# Tuning an antibody Fv against a Brevundimonas SPOR domain

The target, a SPOR domain-containing protein from Brevundimonas: PAREPARTAARAPAGRWAVQVGAFRDEKVANDWLTELNRRFRTQFAAAERNVQTAGDWYRSRFTGLTETGAKSACEALAERRVTCMVIGPD

The starting antibody Fv: VH: EVQLQQSGVELVRAGSSVKMSCKASGYTFTNSESNWVKQRPGQGLEWIGYNYPGNGNIAYNEKFKGKTTLTVDKSSSTAYMQLRSLTSEDSAVYFCARLNKDRTGGYLDYWGQGTTLTVSS VL: DIQMTQIPSSLSASLGDRVSISCRASQDVYSLLNWYQQKPDGTIKLLIYFTRLLQSGVPSRFSGSGSGTDYSLTISNLEQEDIATYFCQQSESNPWTFGGGTKLEIK

The predicted pose of the binder on its target:
Amino acid sequence: PAREPARTAARAPAGRWAVQVGAFRDEKVANDWLTELNRRFRTQFAAAERNVQTAGDWYRSRFTGLTETGAKSACEALAERRVTCMVIGPD
Amino acid sequence: EVQLQQSGVELVRAGSSVKMSCKASGYTFTNSESNWVKQRPGQGLEWIGYNYPGNGNIAYNEKFKGKTTLTVDKSSSTAYMQLRSLTSEDSAVYFCARLNKDRTGGYLDYWGQGTTLTVSS
Amino acid sequence: DIQMTQIPSSLSASLGDRVSISCRASQDVYSLLNWYQQKPDGTIKLLIYFTRLLQSGVPSRFSGSGSGTDYSLTISNLEQEDIATYFCQQSESNPWTFGGGTKLEIK
């Protein structure tokens, strides 16, 4: 049967949750932080997208597209290594 | 202004214990870790551990685990470090230092002036 | 434990000079590398965090660079107040560890 979900439908959405892992005054630094964390925490962020959200004079470093469980477990892993992490719901 | 005011010079006998303090002001004490660092005369810096009053987490450098006890008093915004079974190897300056307020990147942004401990035989 | 090797251990320079201090980690620290200044009176302050970001109040003649295991601190236009010992420190993993220090003197 053509229960072929990957061809006619887009891949299932990863999720609508995110984590914020930093905020910086410099956009390049905000991106560099995400790059380093993605390398460091590959398992937690393999399916996530990296986004820098502009908020006034700040550039917020975020991993987006996570499930609720994925976001919470990622922040637990980061906290174990003393890395700041804030779970962001879908709002 | 952020300040970390440490207790004064300690002269103690070998084998005894000492408890030194680090009083914080100018920030919300429960939002930051209090970290402790040892410096022997003419030598580098060794991280001892931290106490995070926001969630009660404490961690020690394994080297210091049997030697030190870290506590806090939230009502007075004061961090404490107790050293037990003192030897001459414990003679050093001990610093407290605050983990950065926003907890990004992990760095010690404000330091106390240090407490000098001298252990005599 | 991550070992931090700092070179040189001491250095003598003239006012106005540009100097650089090297810091090498025994493994990747993912740019979680900080620099501290200890003045002759023993007081310590943060200069640079996350390899290159200046702490508030630190003059722009201080700069940091590097990635992976190799990092450096550069002081341009050296001033008398820069007489101090400088330490690198990694915050990637516990225990946090420091370099052995670089004592800077003005000749």

Heavy- and light-chain residues carry the prefixes H: and L:, and target residues carry none. Numbering is sequential along each chain, with no antibody scheme applied. All structures and changes in binding here are predicted, not measured.

The site includes a helical face running from K28 to R40, with hydrophobic V29 and W33 beside acidic D32 and E36. Nearby lie F24 on a strand, R81 in a helix, and R82 and T84 in a loop. Initially, the light chain covers the helical face, while H:E33, H:N35, H:Y50, L:N94 and L:W96 surround R82. Each variant is made from the incumbent, the best design so far, and compared with it.

## 1. L:F50Y

Should L:F50Y be considered a downgrade from the incumbent? Yes, it is predicted to be a large one.

L:F50, in CDR-L2, rests against V29 and W33. Tyrosine adds only a hydroxyl, yet the variant has no reliable modelled pose. The hydroxyl may be crowded or poorly solvated against this hydrophobic patch. The starting design stays.

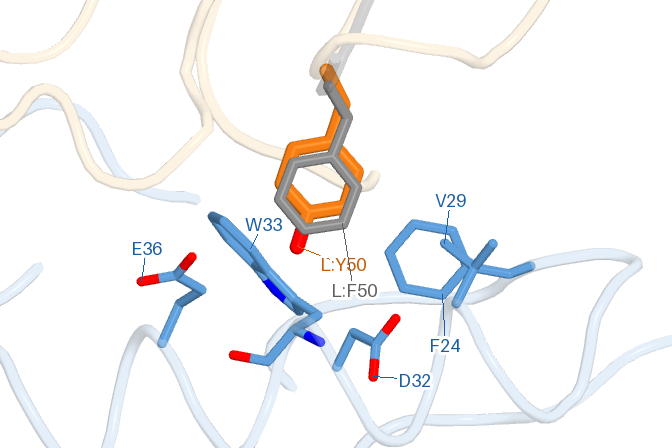
L:F50Y beside F24, V29, D32, W33 and E36, with the old side chain gray, the new one orange and target residues blue, as in all close-ups. In every panel, a dashed line is a polar contact in that particular model; the text counts only contacts that most of the models share.

## 2. L:R52E

Does the L:R52E variant bind more tightly than the incumbent? No, it is predicted to bind less tightly.

L:R52, also in CDR-L2, forms a salt bridge with D32 but sits near the positive K28. The variant cannot be placed with confidence. Glutamate could suit K28, but it would probably repel D32. Arginine stays.

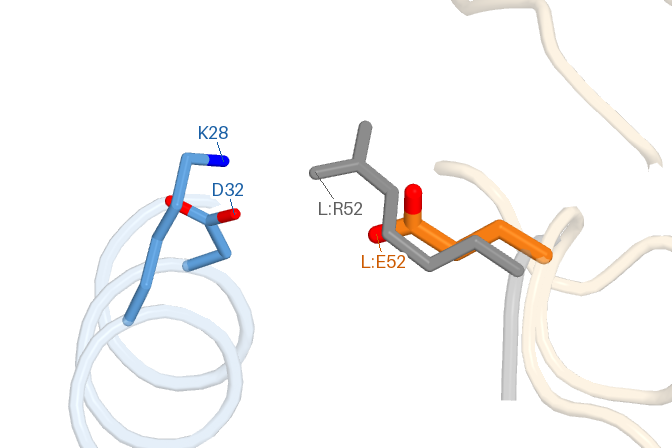
L:R52E with target residues K28 and D32.

## 3. L:R52Y

What does L:R52Y do to complex formation? Complex formation is predicted to be strongly favoured.

Tyrosine replaces the salt bridge to D32 with a hydrogen bond and lays its ring against V29. Elsewhere, L:E92 stops packing against R40. A neutral donor plausibly suits this spot because it engages D32 without repelling either charged neighbour. L:R52Y joins the incumbent.

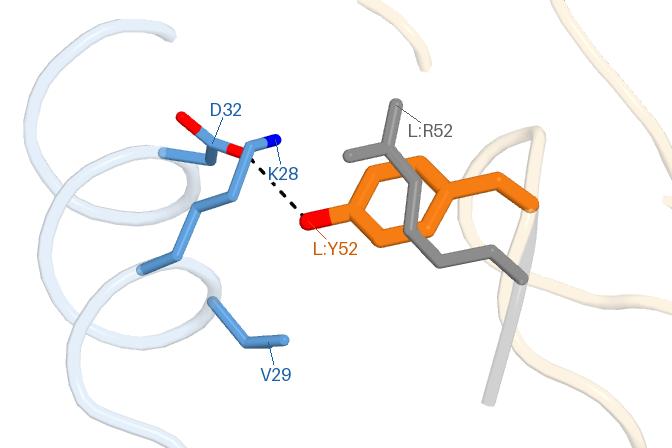
L:R52Y with K28, V29 and D32.

## 4. H:N35Y and L:L53F

What happens to binding with H:N35Y and L:L53F together? It likely drops sharply.

In the incumbent, H:N35 of CDR-H1 hydrogen-bonds to R82, and L:L53 of CDR-L2 touches V29. No dependable pose emerges for the variant. Either larger ring could crowd its surroundings, but their effects cannot be separated. Neither is kept.

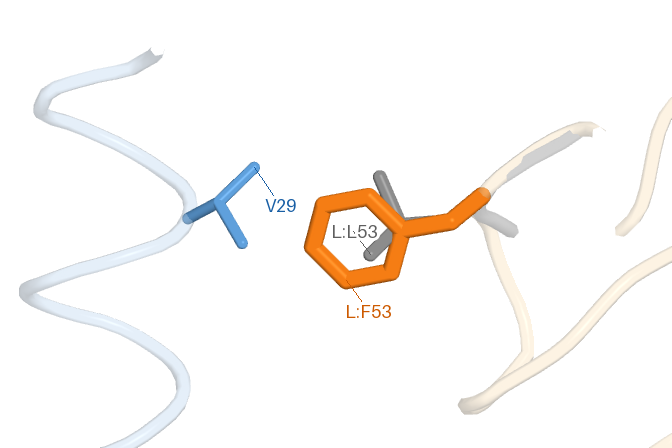
L:L53F near V29, with the variant laid onto the earlier design's pose.

## 5. L:F50W

Is binding worse or better with L:F50W? Much worse, by prediction.

L:F50 now lies against D32, W33 and E36. Tryptophan keeps these neighbours and also reaches V29, so the contacts do not explain the loss. The larger ring may simply fit less comfortably. Phenylalanine stays.

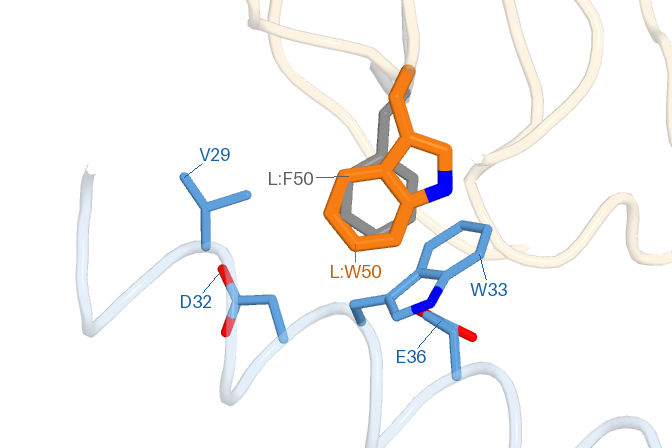
L:F50W with V29, D32, W33 and E36.

## 6. L:S31T

Is L:S31T a downgrade from the incumbent? Yes, a steep one is predicted.

L:S31, in CDR-L1, touches E36 and hydrogen-bonds to it. Threonine keeps the touch but loses the bond, perhaps because its methyl group turns the hydroxyl away. L:F50 shifts from E36 toward V29, L:E92 packs against R40 again, and the acidic L:D28 comes close to E36. Losing a polar partner for E36 may be the main cost, and the mutation is dropped.

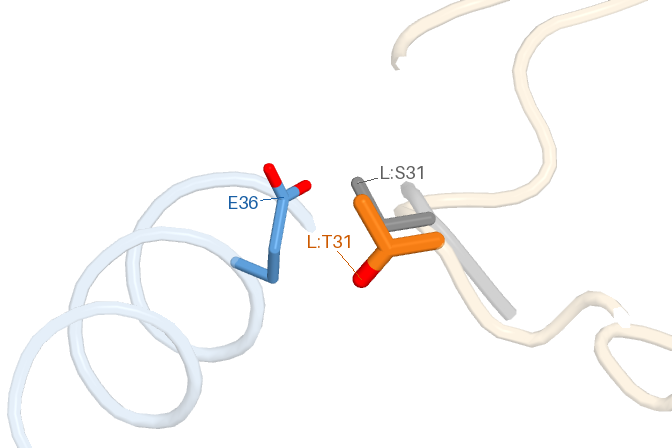
L:S31T with E36.

## 7. L:F50I

Does the L:F50I variant bind more tightly than the incumbent? No, it is expected to bind far less tightly.

Isoleucine is hydrophobic, but its short, branched shape probably cannot replace a flat ring lying across D32, W33 and E36. The variant's pose is too uncertain to assign contacts. The incumbent stands.

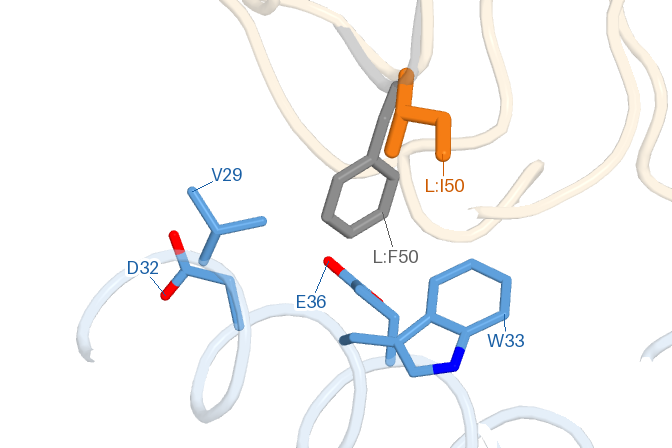
L:F50I near V29, D32, W33 and E36, with the variant laid onto the earlier design's pose.

## 8. H:G106Q and L:S31K

How do H:G106Q and L:S31K together affect complex formation? It is predicted to be favoured.

H:G106, in CDR-H3, has no lasting contact with the target. Glutamine lies against R82, hydrogen-bonding to it and to the backbone of R81 and R82. Lysine at L:31 turns serine's hydrogen bond with E36 into a salt bridge. H:R103 also reaches F24, while L:Y30 leaves E36 and L:D28 approaches it.

Both new side chains find complementary partners, so neither can take sole credit. Both join the incumbent.

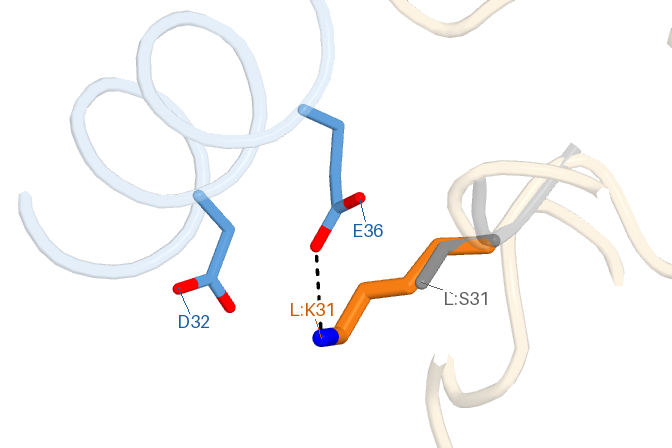
L:S31K with D32 and E36.

## 9. L:E92L

What happens to binding in the L:E92L variant? It likely goes down.

L:E92, in CDR-L3, makes salt bridges and backbone hydrogen bonds with R40 and R81. Leucine merely rests against R40. L:L32 also loses R40, and L:F50 loses E36. This arginine pair appears to need a negative charge, so glutamate stays.

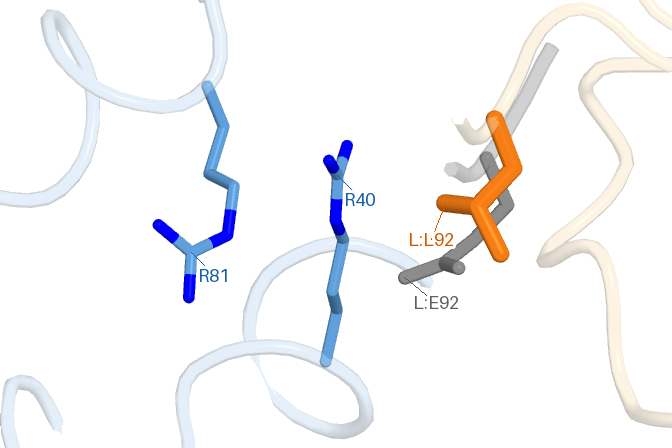
L:E92L with R40 and R81.

## 10. H:D102E and L:Y30H

Is binding worse or better with H:D102E and L:Y30H? The prediction is far worse.

H:D102, in CDR-H3, only grazes T84, whereas L:Y30, in CDR-L1, lies against R39 and R40. The variant settles into no trustworthy pose. Histidine offers the arginines a smaller ring, but the longer acid could also be responsible. Both mutations are dropped.

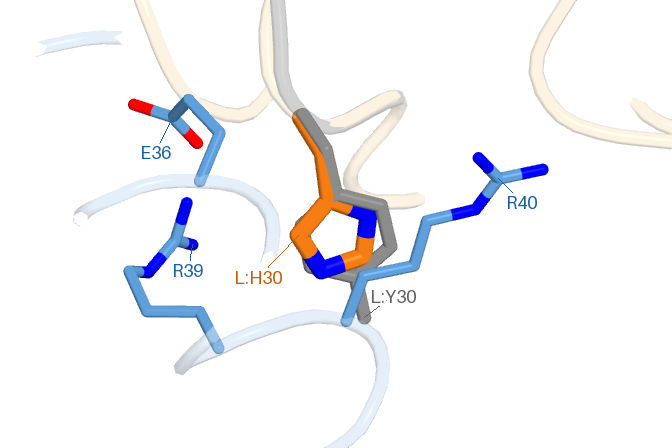
L:Y30H near E36, R39 and R40, with the variant laid onto the earlier design's pose.

## 11. L:F50L

Should L:F50L count as a downgrade from the incumbent? Yes, the predicted loss is large.

Leucine holds on to W33 but loses D32 and E36. The L:K31 salt bridge with E36 disappears, as does the contact between H:R103 and F24. New hydrogen bonds from H:N35 to R82, and from H:K101 to R82 and T84, apparently do not compensate. The phenyl ring may help seat its neighbours too, and it stays.

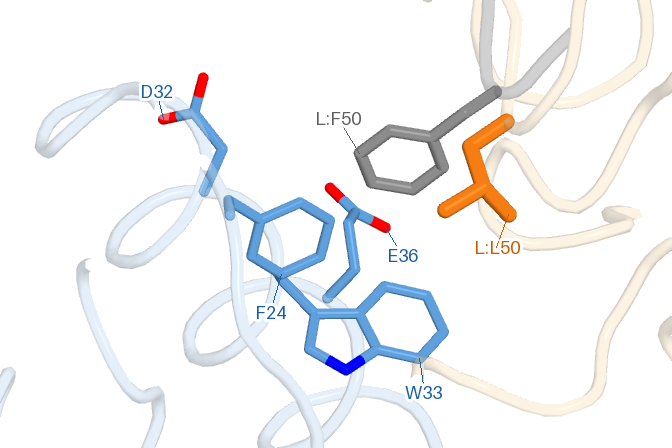
L:F50L with F24, D32, W33 and E36.

## 12. L:Y30W and L:F50I

Does the variant with L:Y30W and L:F50I bind more tightly than the incumbent? No, much weaker binding is predicted.

The mutations enlarge the ring facing R39 and R40 and remove the one facing D32, W33 and E36. No convincing pose results. L:F50I alone was already very damaging in an earlier design, so this says little about tryptophan at L:30. Neither is kept.

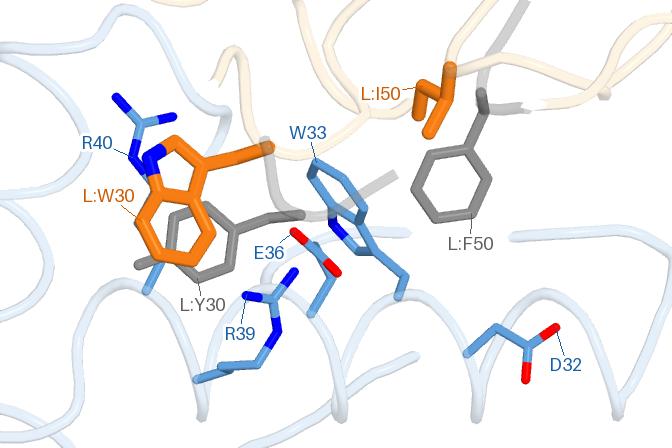
L:Y30W and L:F50I with D32, W33, E36, R39 and R40.

## 13. L:Y30S

What is the effect of L:Y30S on complex formation? It is predicted to be strongly disfavoured.

Serine hydrogen-bonds to R40 but gives up tyrosine's packing against R39 and R40. L:L32 loses R40, H:R103 loses F24, and L:F50 shifts from E36 toward V29. Arginines can lie along an aromatic face, and a small polar group seems a poor substitute. Tyrosine stays.

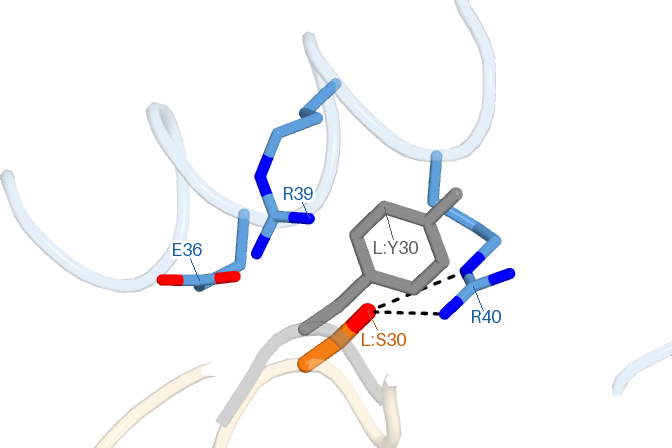
L:Y30S with E36, R39 and R40.

## 14. H:G105L

What happens to binding in the H:G105L variant? It likely goes up.

H:G105, in CDR-H3, scarcely reaches W33. Leucine nestles against both F24 and W33, and H:T104 now meets W33 too. H:R103 leaves F24, L:F50 trades E36 for V29, and L:E92 replaces L:L32 in packing against R40. Covering the target's aromatic rings with a nonpolar side chain probably explains the gain. H:G105L joins the incumbent.

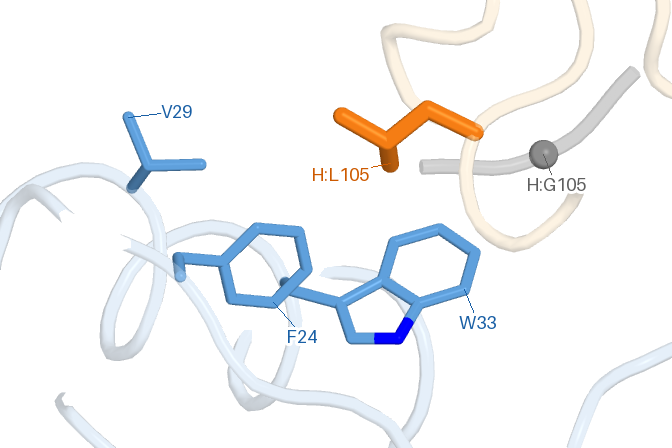
H:G105L with F24, V29 and W33.

## 15. H:Q106R

Is binding worse or better with H:Q106R? Neither; it is predicted to be about the same.

In this incumbent, H:Q106 only brushes R82. Arginine packs against R82 but brings like charges together, and these effects may cancel. L:Y30 also regains E36. Glutamine stays.

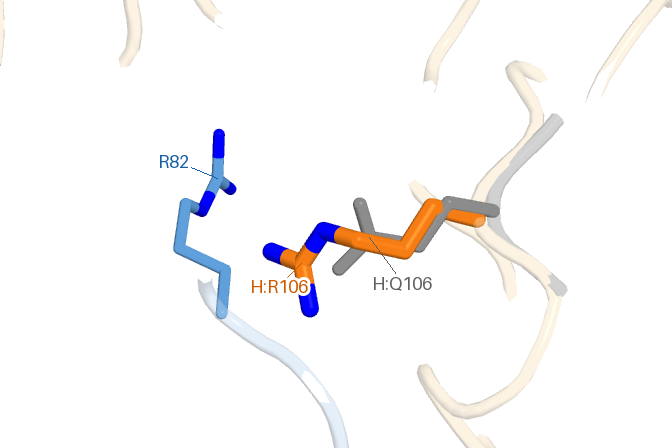
H:Q106R with R82.

## 16. L:F50V

Is L:F50V a downgrade from the incumbent? Yes, it is predicted to be a severe one.

L:F50 spans V29, D32 and W33, whereas valine keeps no stable contact with the target. L:K31 also switches its salt bridge from E36 to D32. Valine seems too short to reach the helix, and the incumbent stands.

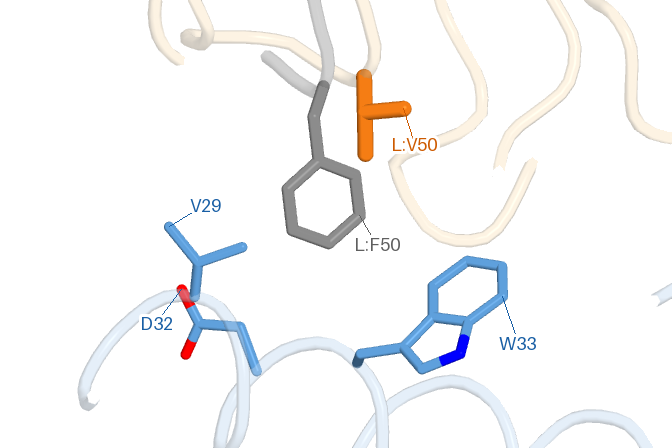
L:F50V with V29, D32 and W33.

## The best design

The best design carries L:R52Y, L:S31K, H:G106Q and H:G105L. It is predicted to bind far better than the starting Fv, with a confidently modelled interface.

Its sequence: VH: EVQLQQSGVELVRAGSSVKMSCKASGYTFTNSESNWVKQRPGQGLEWIGYNYPGNGNIAYNEKFKGKTTLTVDKSSSTAYMQLRSLTSEDSAVYFCARLNKDRTLQYLDYWGQGTTLTVSS VL: DIQMTQIPSSLSASLGDRVSISCRASQDVYKLLNWYQQKPDGTIKLLIYFTYLLQSGVPSRFSGSGSGTDYSLTISNLEQEDIATYFCQQSESNPWTFGGGTKLEIK

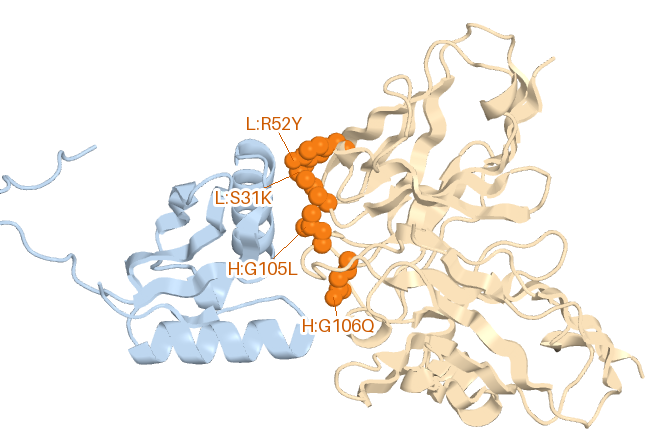
The whole final complex, with the target pale blue, the binder pale orange and side chains that differ from the start as orange spheres.

## What this target wants

The predictions favour nonpolar cover over F24, V29 and W33. Phenylalanine at L:50 is central, with leucine at H:105 against F24 and W33. Tyrosine at L:52 covers V29 while offering D32 a neutral hydrogen-bond donor.

The charged residues appear to want matching partners: glutamate at L:92 for R40 and R81, and tyrosine's ring at L:30 for R39 and R40. Lysine at L:31 pairs with E36, though it is tested only alongside H:G106Q. H:106 accepts glutamine or arginine. H:E33 and H:Y50 at R82, and L:D28 at R39, persist in the final model but are untested.

The predictions argue against replacing L:F50 with anything larger, more polar or aliphatic. They also disfavour an acid at L:52, threonine at L:31, serine at L:30 and leucine at L:92. Even substitutions that look conservative can be costly on this helical face.